Designing a minibinder against a protease inhibitor I9 family protein

A surface that mixes greasy and charged groups poses a chemical problem: a binder has to cover the hydrocarbon without taking water from polar groups that get nothing in return. Our target, a protease inhibitor I9 family protein from a Chloroflexota bacterium, or possibly one domain of it, presented such a surface.

The target sequence was: MEILDELRVRLEKNPSATVNLIVRTQDDPRNHAAHLESRGITIRHTYSLISGIAIQAAASDALALAREPWVISMEEDKVVHTL

The starting minibinder, 80 residues long, was: SEFARFAARILEMAPPFPPPLSRWVRRYANGEMSPEQLLDRMERFFERRLRRSRSPEEQEDYRLLLAMVRDMRERLAAQQ

Predicted structure:
Amino acid sequence: MEILDELRVRLEKNPSATVNLIVRTQDDPRNHAAHLESRGITIRHTYSLISGIAIQAAASDALALAREPWVISMEEDKVVHTL
Amino acid sequence: SEFARFAARILEMAPPFPPPLSRWVRRYANGEMSPEQLLDRMERFFERRLRRSRSPEEQEDYRLLLAMVRDMRERLAAQQ
Repeated sequence: MEILDELRVRLEKNPSATVNLIVRTQDDPRNHAAHLESRGITIRHTYSLISGIAIQAAASDALALAREPWVISMEEDKVVHTL
Repeated sequence: SEFARFAARILEMAPPFPPPLSRWVRRYANGEMSPEQLLDRMERFFERRLRRSRSPEEQEDYRLLLAMVRDMRERLAAQQ
């Protein structure tokens, strides 16, 4: 699982902060929607061309998600920052 | 390098991307295209796809890809 060190440190230091992330998946991201919802993670968008999903979550929930075997990478959602 | 990883990541995010994109990344890897030239081609390509898309879901994919290209351009500019 890939995550920039700067992002990981920020998530660790602010576990209750709400963050918007792009999660890349090994397979169809729609296969994981129920898992994300069971953790209380908001699904903002499931991409159709990209194997990824835009989420909104508490930083602590995002860090826990990073341990899942189907998660390839996590990065900050640049689209939300530009909107 | 950070840019080389970026280019590889773009290709991996949607494996059936059209041949022009994979061909451009290969030219960059062979030293035939600069990072700035590759970014310009990617941006124009994704802008055209966004403009022509009739699918709101597909449009969001292209918006993400454009945001990534523009972010990488800013990062390269900051290294100068």

The target's site comprised I22, R24, H45 and E75 on strands, and Y47, S48, L49, I50, D77, K78 and V79 in loops. All structures and binding effects here were predicted by computation, and none was measured. Each variant was compared with the template, meaning the best design up to that point.

1. E12D shortened an acidic side chain in the binder's helix 1. What E12 touched was unknown, since the starting design could not be placed reliably on the target. The variant scored above the start and became the template. D12 formed a salt bridge and a backbone hydrogen bond with target R24, so the shorter acid may have helped fix the helix in position.

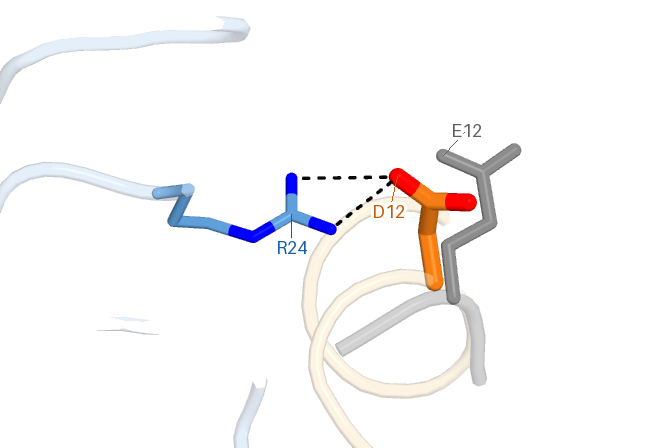
E12D is shown near target R24, with the old side chain gray, the new one orange and the target's residues blue. Each close-up shows one of several predicted models, with close polar atoms joined by dashes; the text follows the consensus of the predictions, so the two can differ.

2. E58Y, in helix 4, replaced a glutamate lying against target L49. It was predicted to boost binding and was kept. Y58 met both S48 and L49 of the target, while binder E57 gained packing and a backbone hydrogen bond with S48, and binder D61 lost a hydrogen bond to that serine. A ring probably covered this loop better than a charged chain.

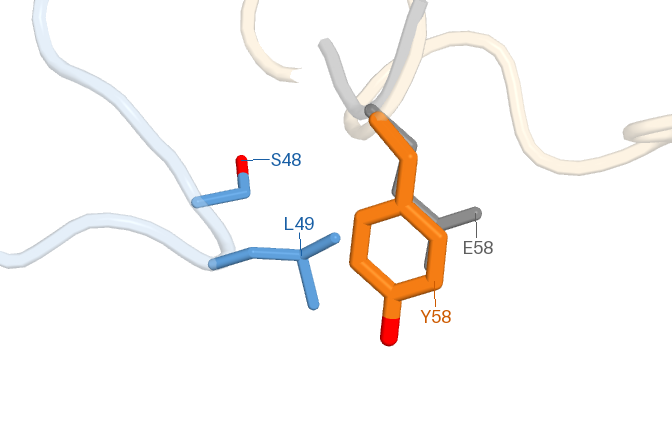
E58Y is shown beside target S48 and L49.

3. R9K exchanged one base for another in helix 1, where arginine had formed a salt bridge with target E75. This variant was predicted to bind better and became the template. Lysine preserved the bridge and also rested against E75, which suggested a closer fit for the same charge.

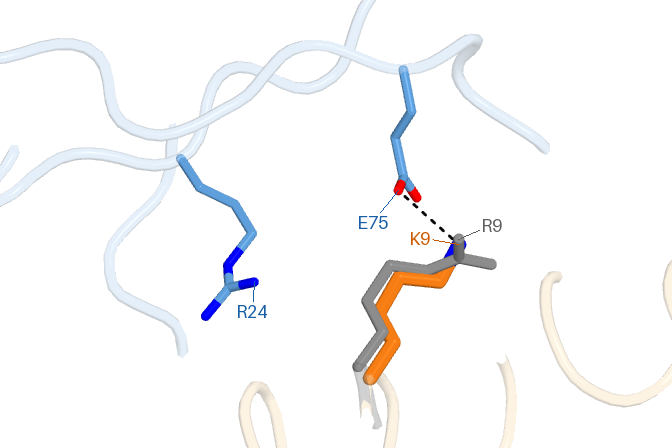
R9K is shown with target R24 and E75.

4. M13R put a charge in helix 1 where methionine had touched target R24 and I50. It scored far below the template, and no reliable complex emerged. The likely trouble was a positive group placed between the target's own arginine and a nonpolar isoleucine.

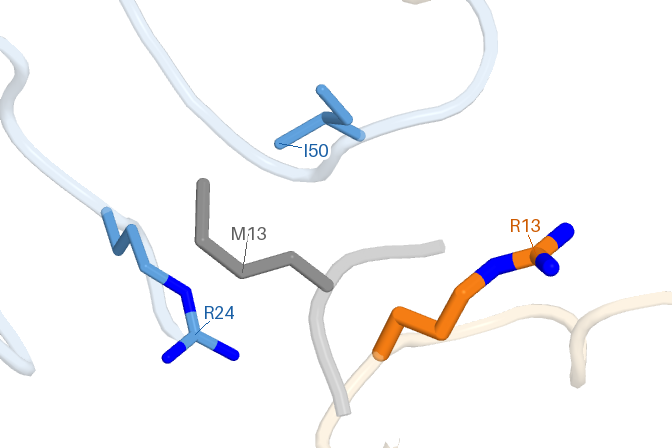
M13R is laid onto the template's pose, near target R24 and I50.

5. M13L swapped the same methionine, against target R24 and I50, for a branched hydrocarbon. The mutation was predicted to diminish binding. Leucine touched both residues too, although binder M68 lost contact with target K78. Nonpolar character alone was apparently insufficient, and reach or shape may also have mattered.

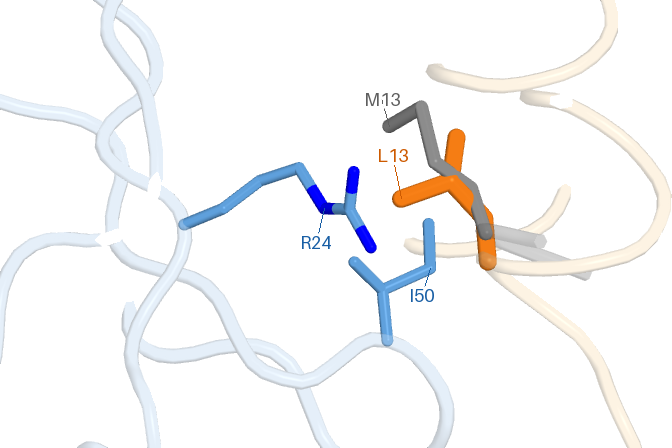
M13L is shown with target R24 and I50.

6. P15M/E60K changed a loop proline that grazed target L49 and a helix 4 glutamate lying against target H45 and Y47. The pair scored about level with the template and was not adopted. M15 found no lasting partner, K60 kept the glutamate's neighbors, and binder R75 no longer sat near the like charge of target K78. Unless the effects cancelled, charge at position 60 seemed to matter little.

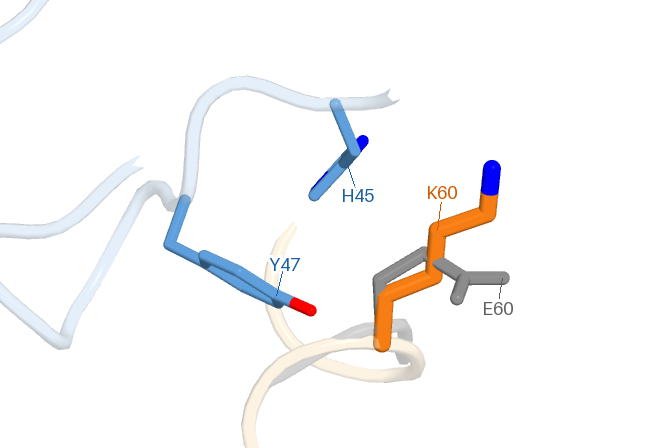
E60K is shown beside target H45 and Y47.

7. M13Y brought a phenol ring to the methionine's place against target R24 and I50. The variant was predicted to bind worse. Tyrosine retained those contacts and added packing and a hydrogen bond with target E75, so the contacts did not explain the loss. Perhaps the bond failed to repay the cost of taking the hydroxyl out of water.

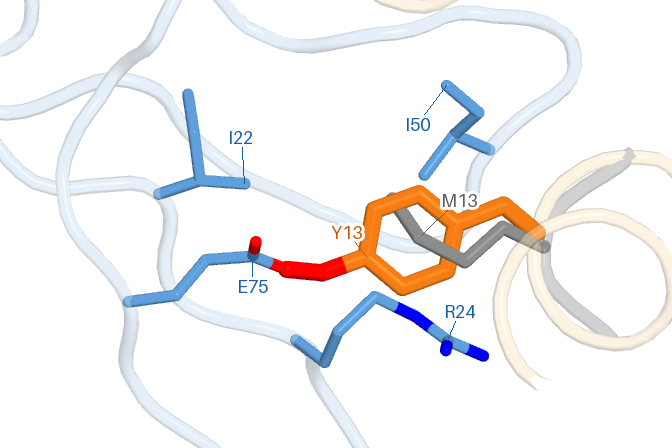
M13Y is shown among target I22, R24, I50 and E75.

8. E60N replaced the glutamate on target H45 and Y47 with a shorter, neutral amide. Predicted binding was essentially unchanged, and the template stayed. N60 touched both rings and hydrogen-bonded to H45, again suggesting that the negative charge was dispensable.

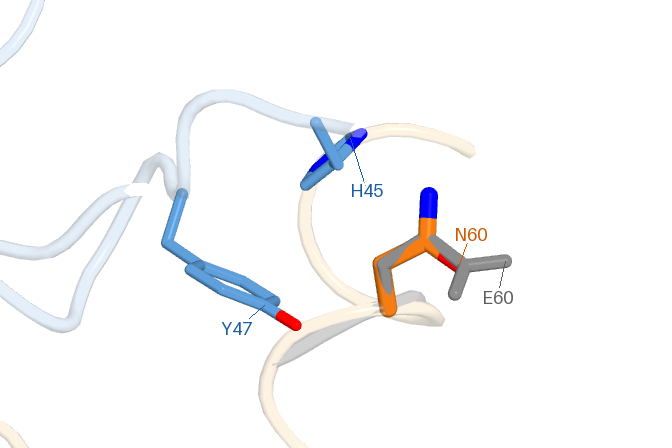
E60N is shown with target H45 and Y47.

9. E60D shortened that glutamate, on target H45 and Y47, while keeping its charge. It scored below the template. D60 touched only H45, and binder A67 and M68 parted from target K78. Since the similarly sized asparagine had been tolerated, losing Y47 seemed a better explanation than length alone.

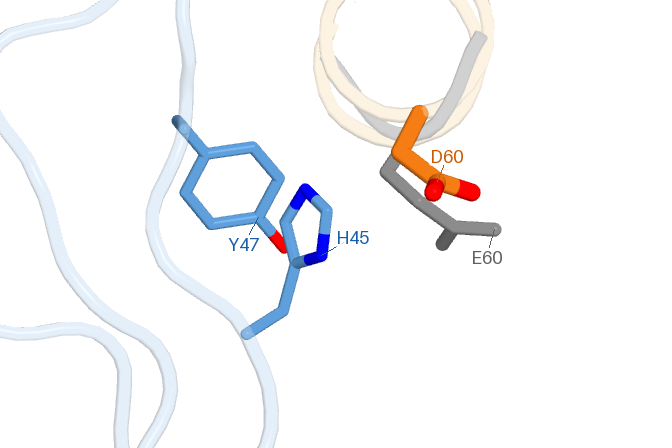
E60D is shown near target H45 and Y47.

10. P15H/D61Y altered the proline at the edge of target L49 and an aspartate in helix 4. That aspartate nestled against the target loop from Y47 to I50 and hydrogen-bonded to the backbone of S48, L49 and I50. The pair was predicted to diminish binding sharply, and the binder could no longer be placed with confidence. A small carboxylate can gather backbone NH groups as tyrosine cannot, making D61Y the likelier cause, though it was not tested alone.

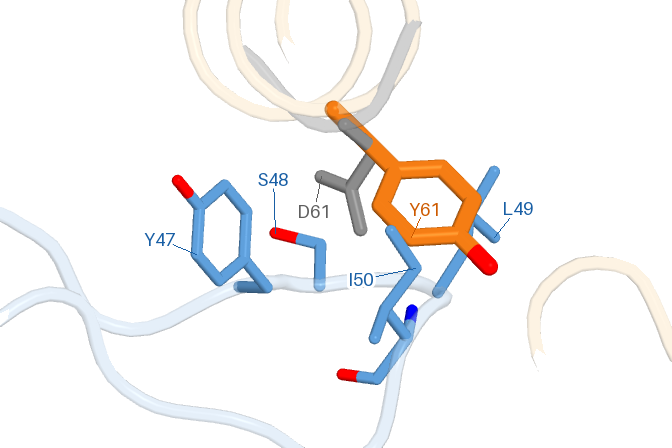
D61Y is laid onto the template's pose, beside target Y47, S48, L49 and I50.

11. L64R changed a helix 4 leucine seated against target I22, Y47 and V79. This variant was predicted to bind far worse. Arginine formed salt bridges with target E75 and D77 and traded V79 for I50, while binder E57 lost its packing against target S48, and binder A67 and M68 left target K78. The bridges apparently could not compensate for putting a charge into a nonpolar patch and disturbing the helix's fit.

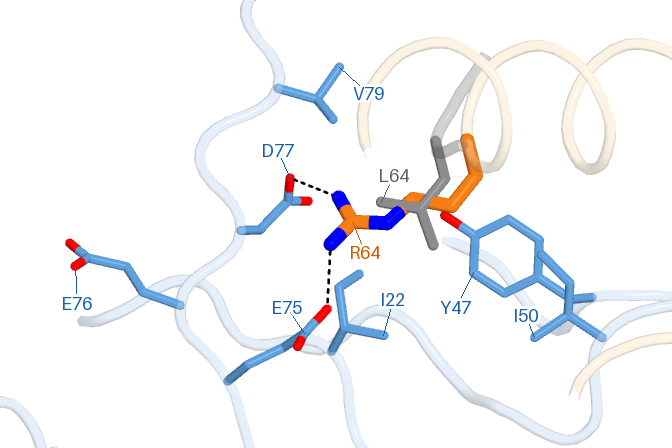
L64R is shown among target I22, Y47, I50, E75, D77 and V79.

12. R63K/L64F changed neighbors in helix 4: an arginine that only brushed target V79, and the leucine on target I22, Y47 and V79. Together they scored far below the template. K63 remained peripheral, F64 exchanged V79 for target I50, and binder D61 and M68 lost their packing against target I50 and K78, respectively. The rigid ring may have fitted poorly, although the two mutations were not separated.

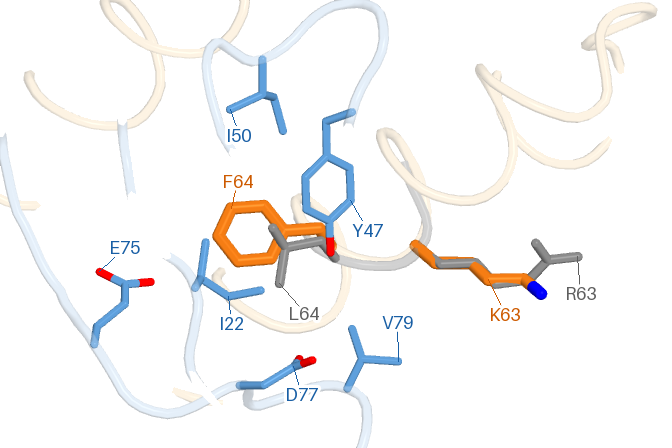
R63K/L64F is shown with target I22, Y47, I50, E75, D77 and V79.

13. L64A trimmed the leucine on target I22, Y47 and V79 to a methyl group. It was predicted to diminish binding greatly, and gave no dependable arrangement of the two proteins. Alanine was presumably too small to fill the space among those side chains.

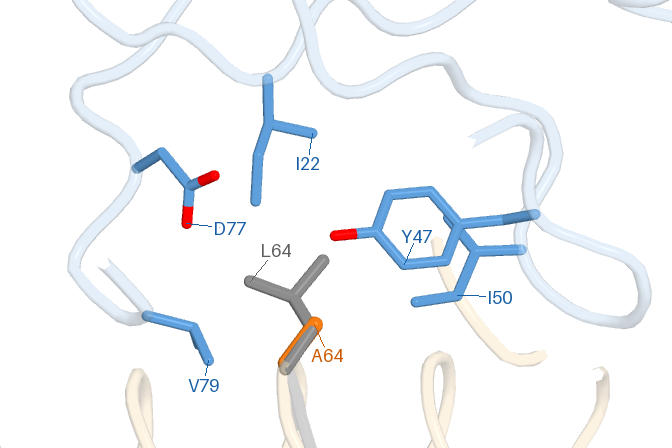
L64A is shown near target I22, Y47, I50, D77 and V79.

14. L64E offered an acid to the leucine's partners, target I22, Y47 and V79. The variant scored far below the template, with its placement left uncertain. Burying a carboxylate on nonpolar surface, near target D77, was probably costly.

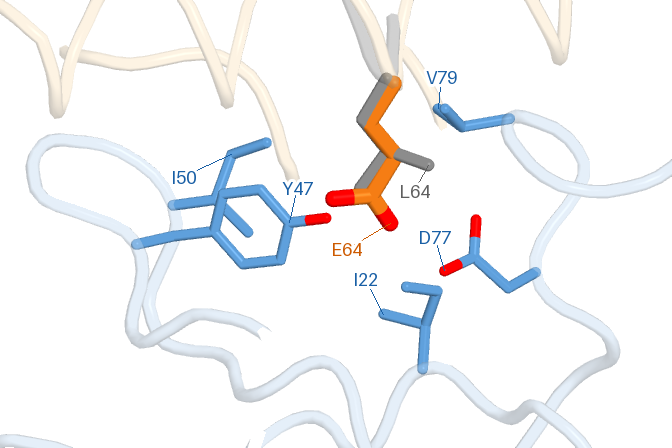
L64E is laid onto the template's pose, among target I22, Y47, I50, D77 and V79.

15. Y58D replaced the tyrosine covering target S48 and L49 with a short acid. The result was predicted to bind worse. D58 still touched L49, and both it and binder D61 gained hydrogen bonding to S48, but binder E57 and M68 lost their packing against target S48 and K78, respectively. As with glutamate earlier, an acid here seemed worth less than the ring's broad cover.

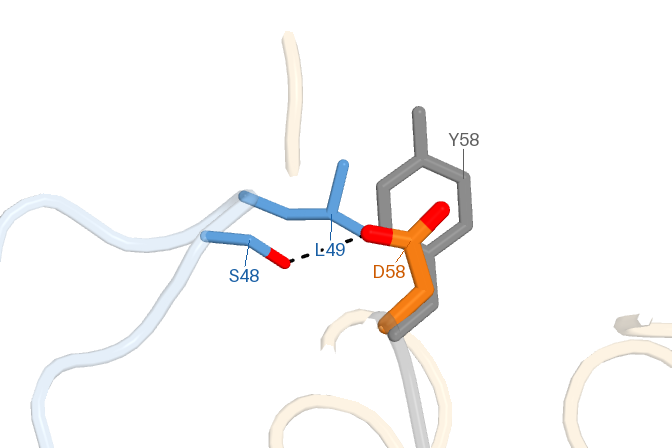
Y58D is shown beside target S48 and L49.

16. M13W/P15G changed the methionine on target R24 and I50, together with the loop proline that skimmed target L49. The pair scored above the template, and both mutations were carried forward. W13 spanned target I22, R24, I50 and E75, while G15 had no steady partner. Binder R63 also settled against target V79, and binder L64 against target I50. The large, mostly nonpolar indole plausibly filled this area better, reaching I22 as leucine and tyrosine had not, but a more flexible loop could have contributed.

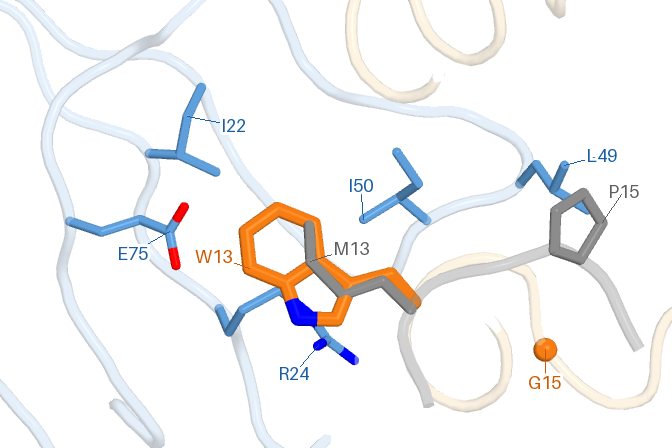
M13W/P15G is shown with target I22, R24, L49, I50 and E75.

17. F17Y/D61L altered a loop phenylalanine touching target L49 and the aspartate that held the backbone of target S48, L49 and I50. The combination was predicted to diminish binding. Y17 made no stable contact, and L61 touched only L49, without hydrogen bonds. Binder E57 shifted from S48 to L49, and binder W13 lost target I22. This again pointed to the aspartate's bonds, though F17Y may have shared the responsibility.

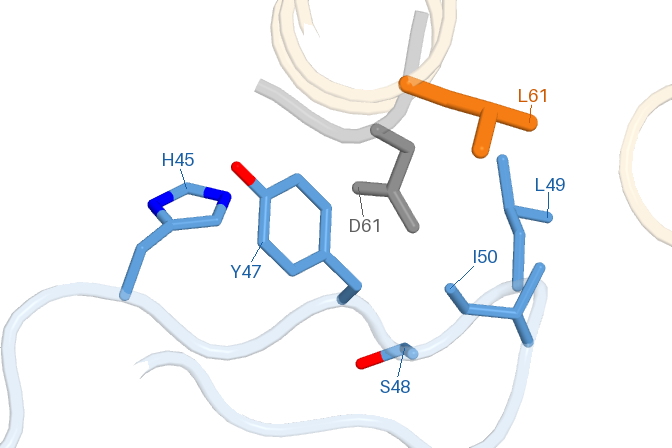
D61L is shown near target H45, Y47, S48, L49 and I50.

18. D12I substituted a branched hydrocarbon for the aspartate paired with target R24. The variant was predicted to bind much worse. Isoleucine scarcely reached R24. Binder R63 lost its packing against target V79, binder A67 and D71 lost theirs against target K78, and binder R75 approached that lysine's like charge. The salt bridge had probably helped to position the whole binder.

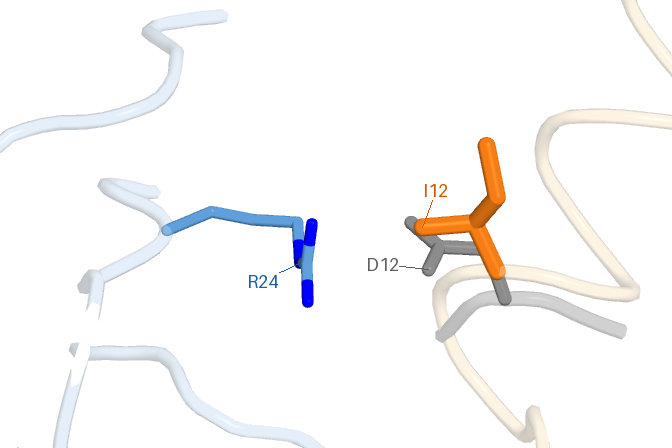
D12I is shown beside target R24.

19. L64Q/L65K made adjacent helix 4 leucines polar. L64 had touched target I22, Y47, I50 and V79, and L65 had touched I50. The pair scored far below the template and yielded no trustworthy complex. Loss of hydrophobic packing was the likely reason, although each mutation's share remained unknown.

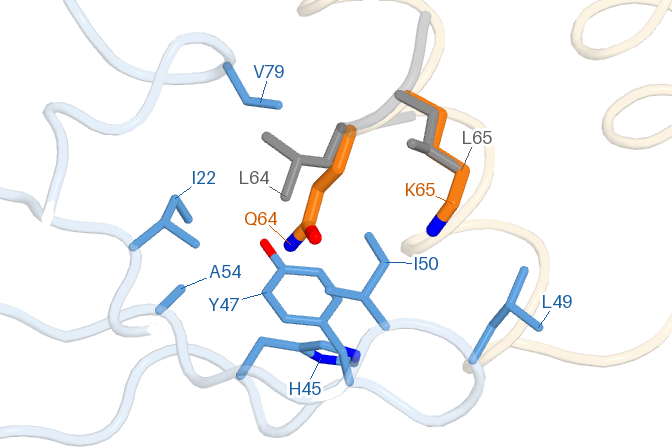
L64Q/L65K is laid onto the template's pose, near target I22, Y47, L49, I50 and V79.

The best design overall was variant 16, carrying R9K/E12D/M13W/P15G/E58Y. It scored far above the start, and its interface was predicted with confidence.

Its sequence was: SEFARFAAKILDWAGPFPPPLSRWVRRYANGEMSPEQLLDRMERFFERRLRRSRSPEYQEDYRLLLAMVRDMRERLAAQQ

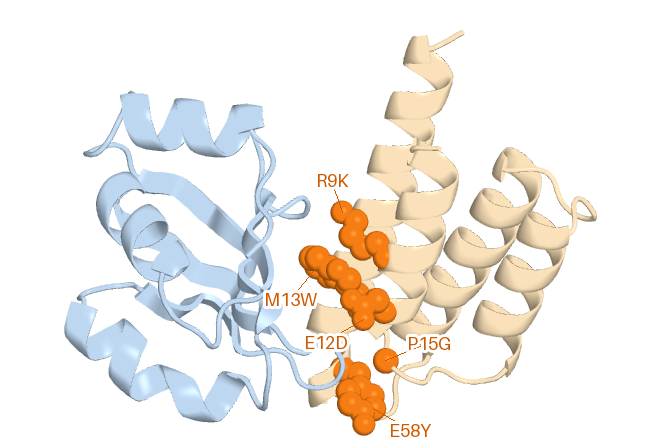
The final complex is shown with the target pale blue, the binder pale orange and the side chains that differ from the start as orange spheres.

So what did this target want from a binder? At the center, the predictions favored leucine at binder position 64, against target I22, Y47, I50 and V79, and aspartate at 61, bonded to the backbone of target S48 through I50. Every variant that changed either scored lower, although D61 was never changed alone. Nearby, they preferred tyrosine to an acid at binder position 58, over target S48 and L49.

In helix 1, the predictions favored lysine at 9 for target E75, aspartate at 12 for target R24, and a broad tryptophan at 13, tested only alongside glycine at 15. Binder position 60 was more forgiving, accepting side chains that kept contact with both H45 and Y47 of the target. Around the edge, binder F17 and Y62 covered target L49, binder L65 met target I50, and binder A67, M68 and D71 flanked target K78, though their separate contributions went untested.

The predictions argued against charge or a very different size at binder position 64, against arginine, leucine or tyrosine at 13, and against giving up the aspartates at 12 and 61. They also warned against trading well-fitted packing for extra hydrogen bonds or salt bridges.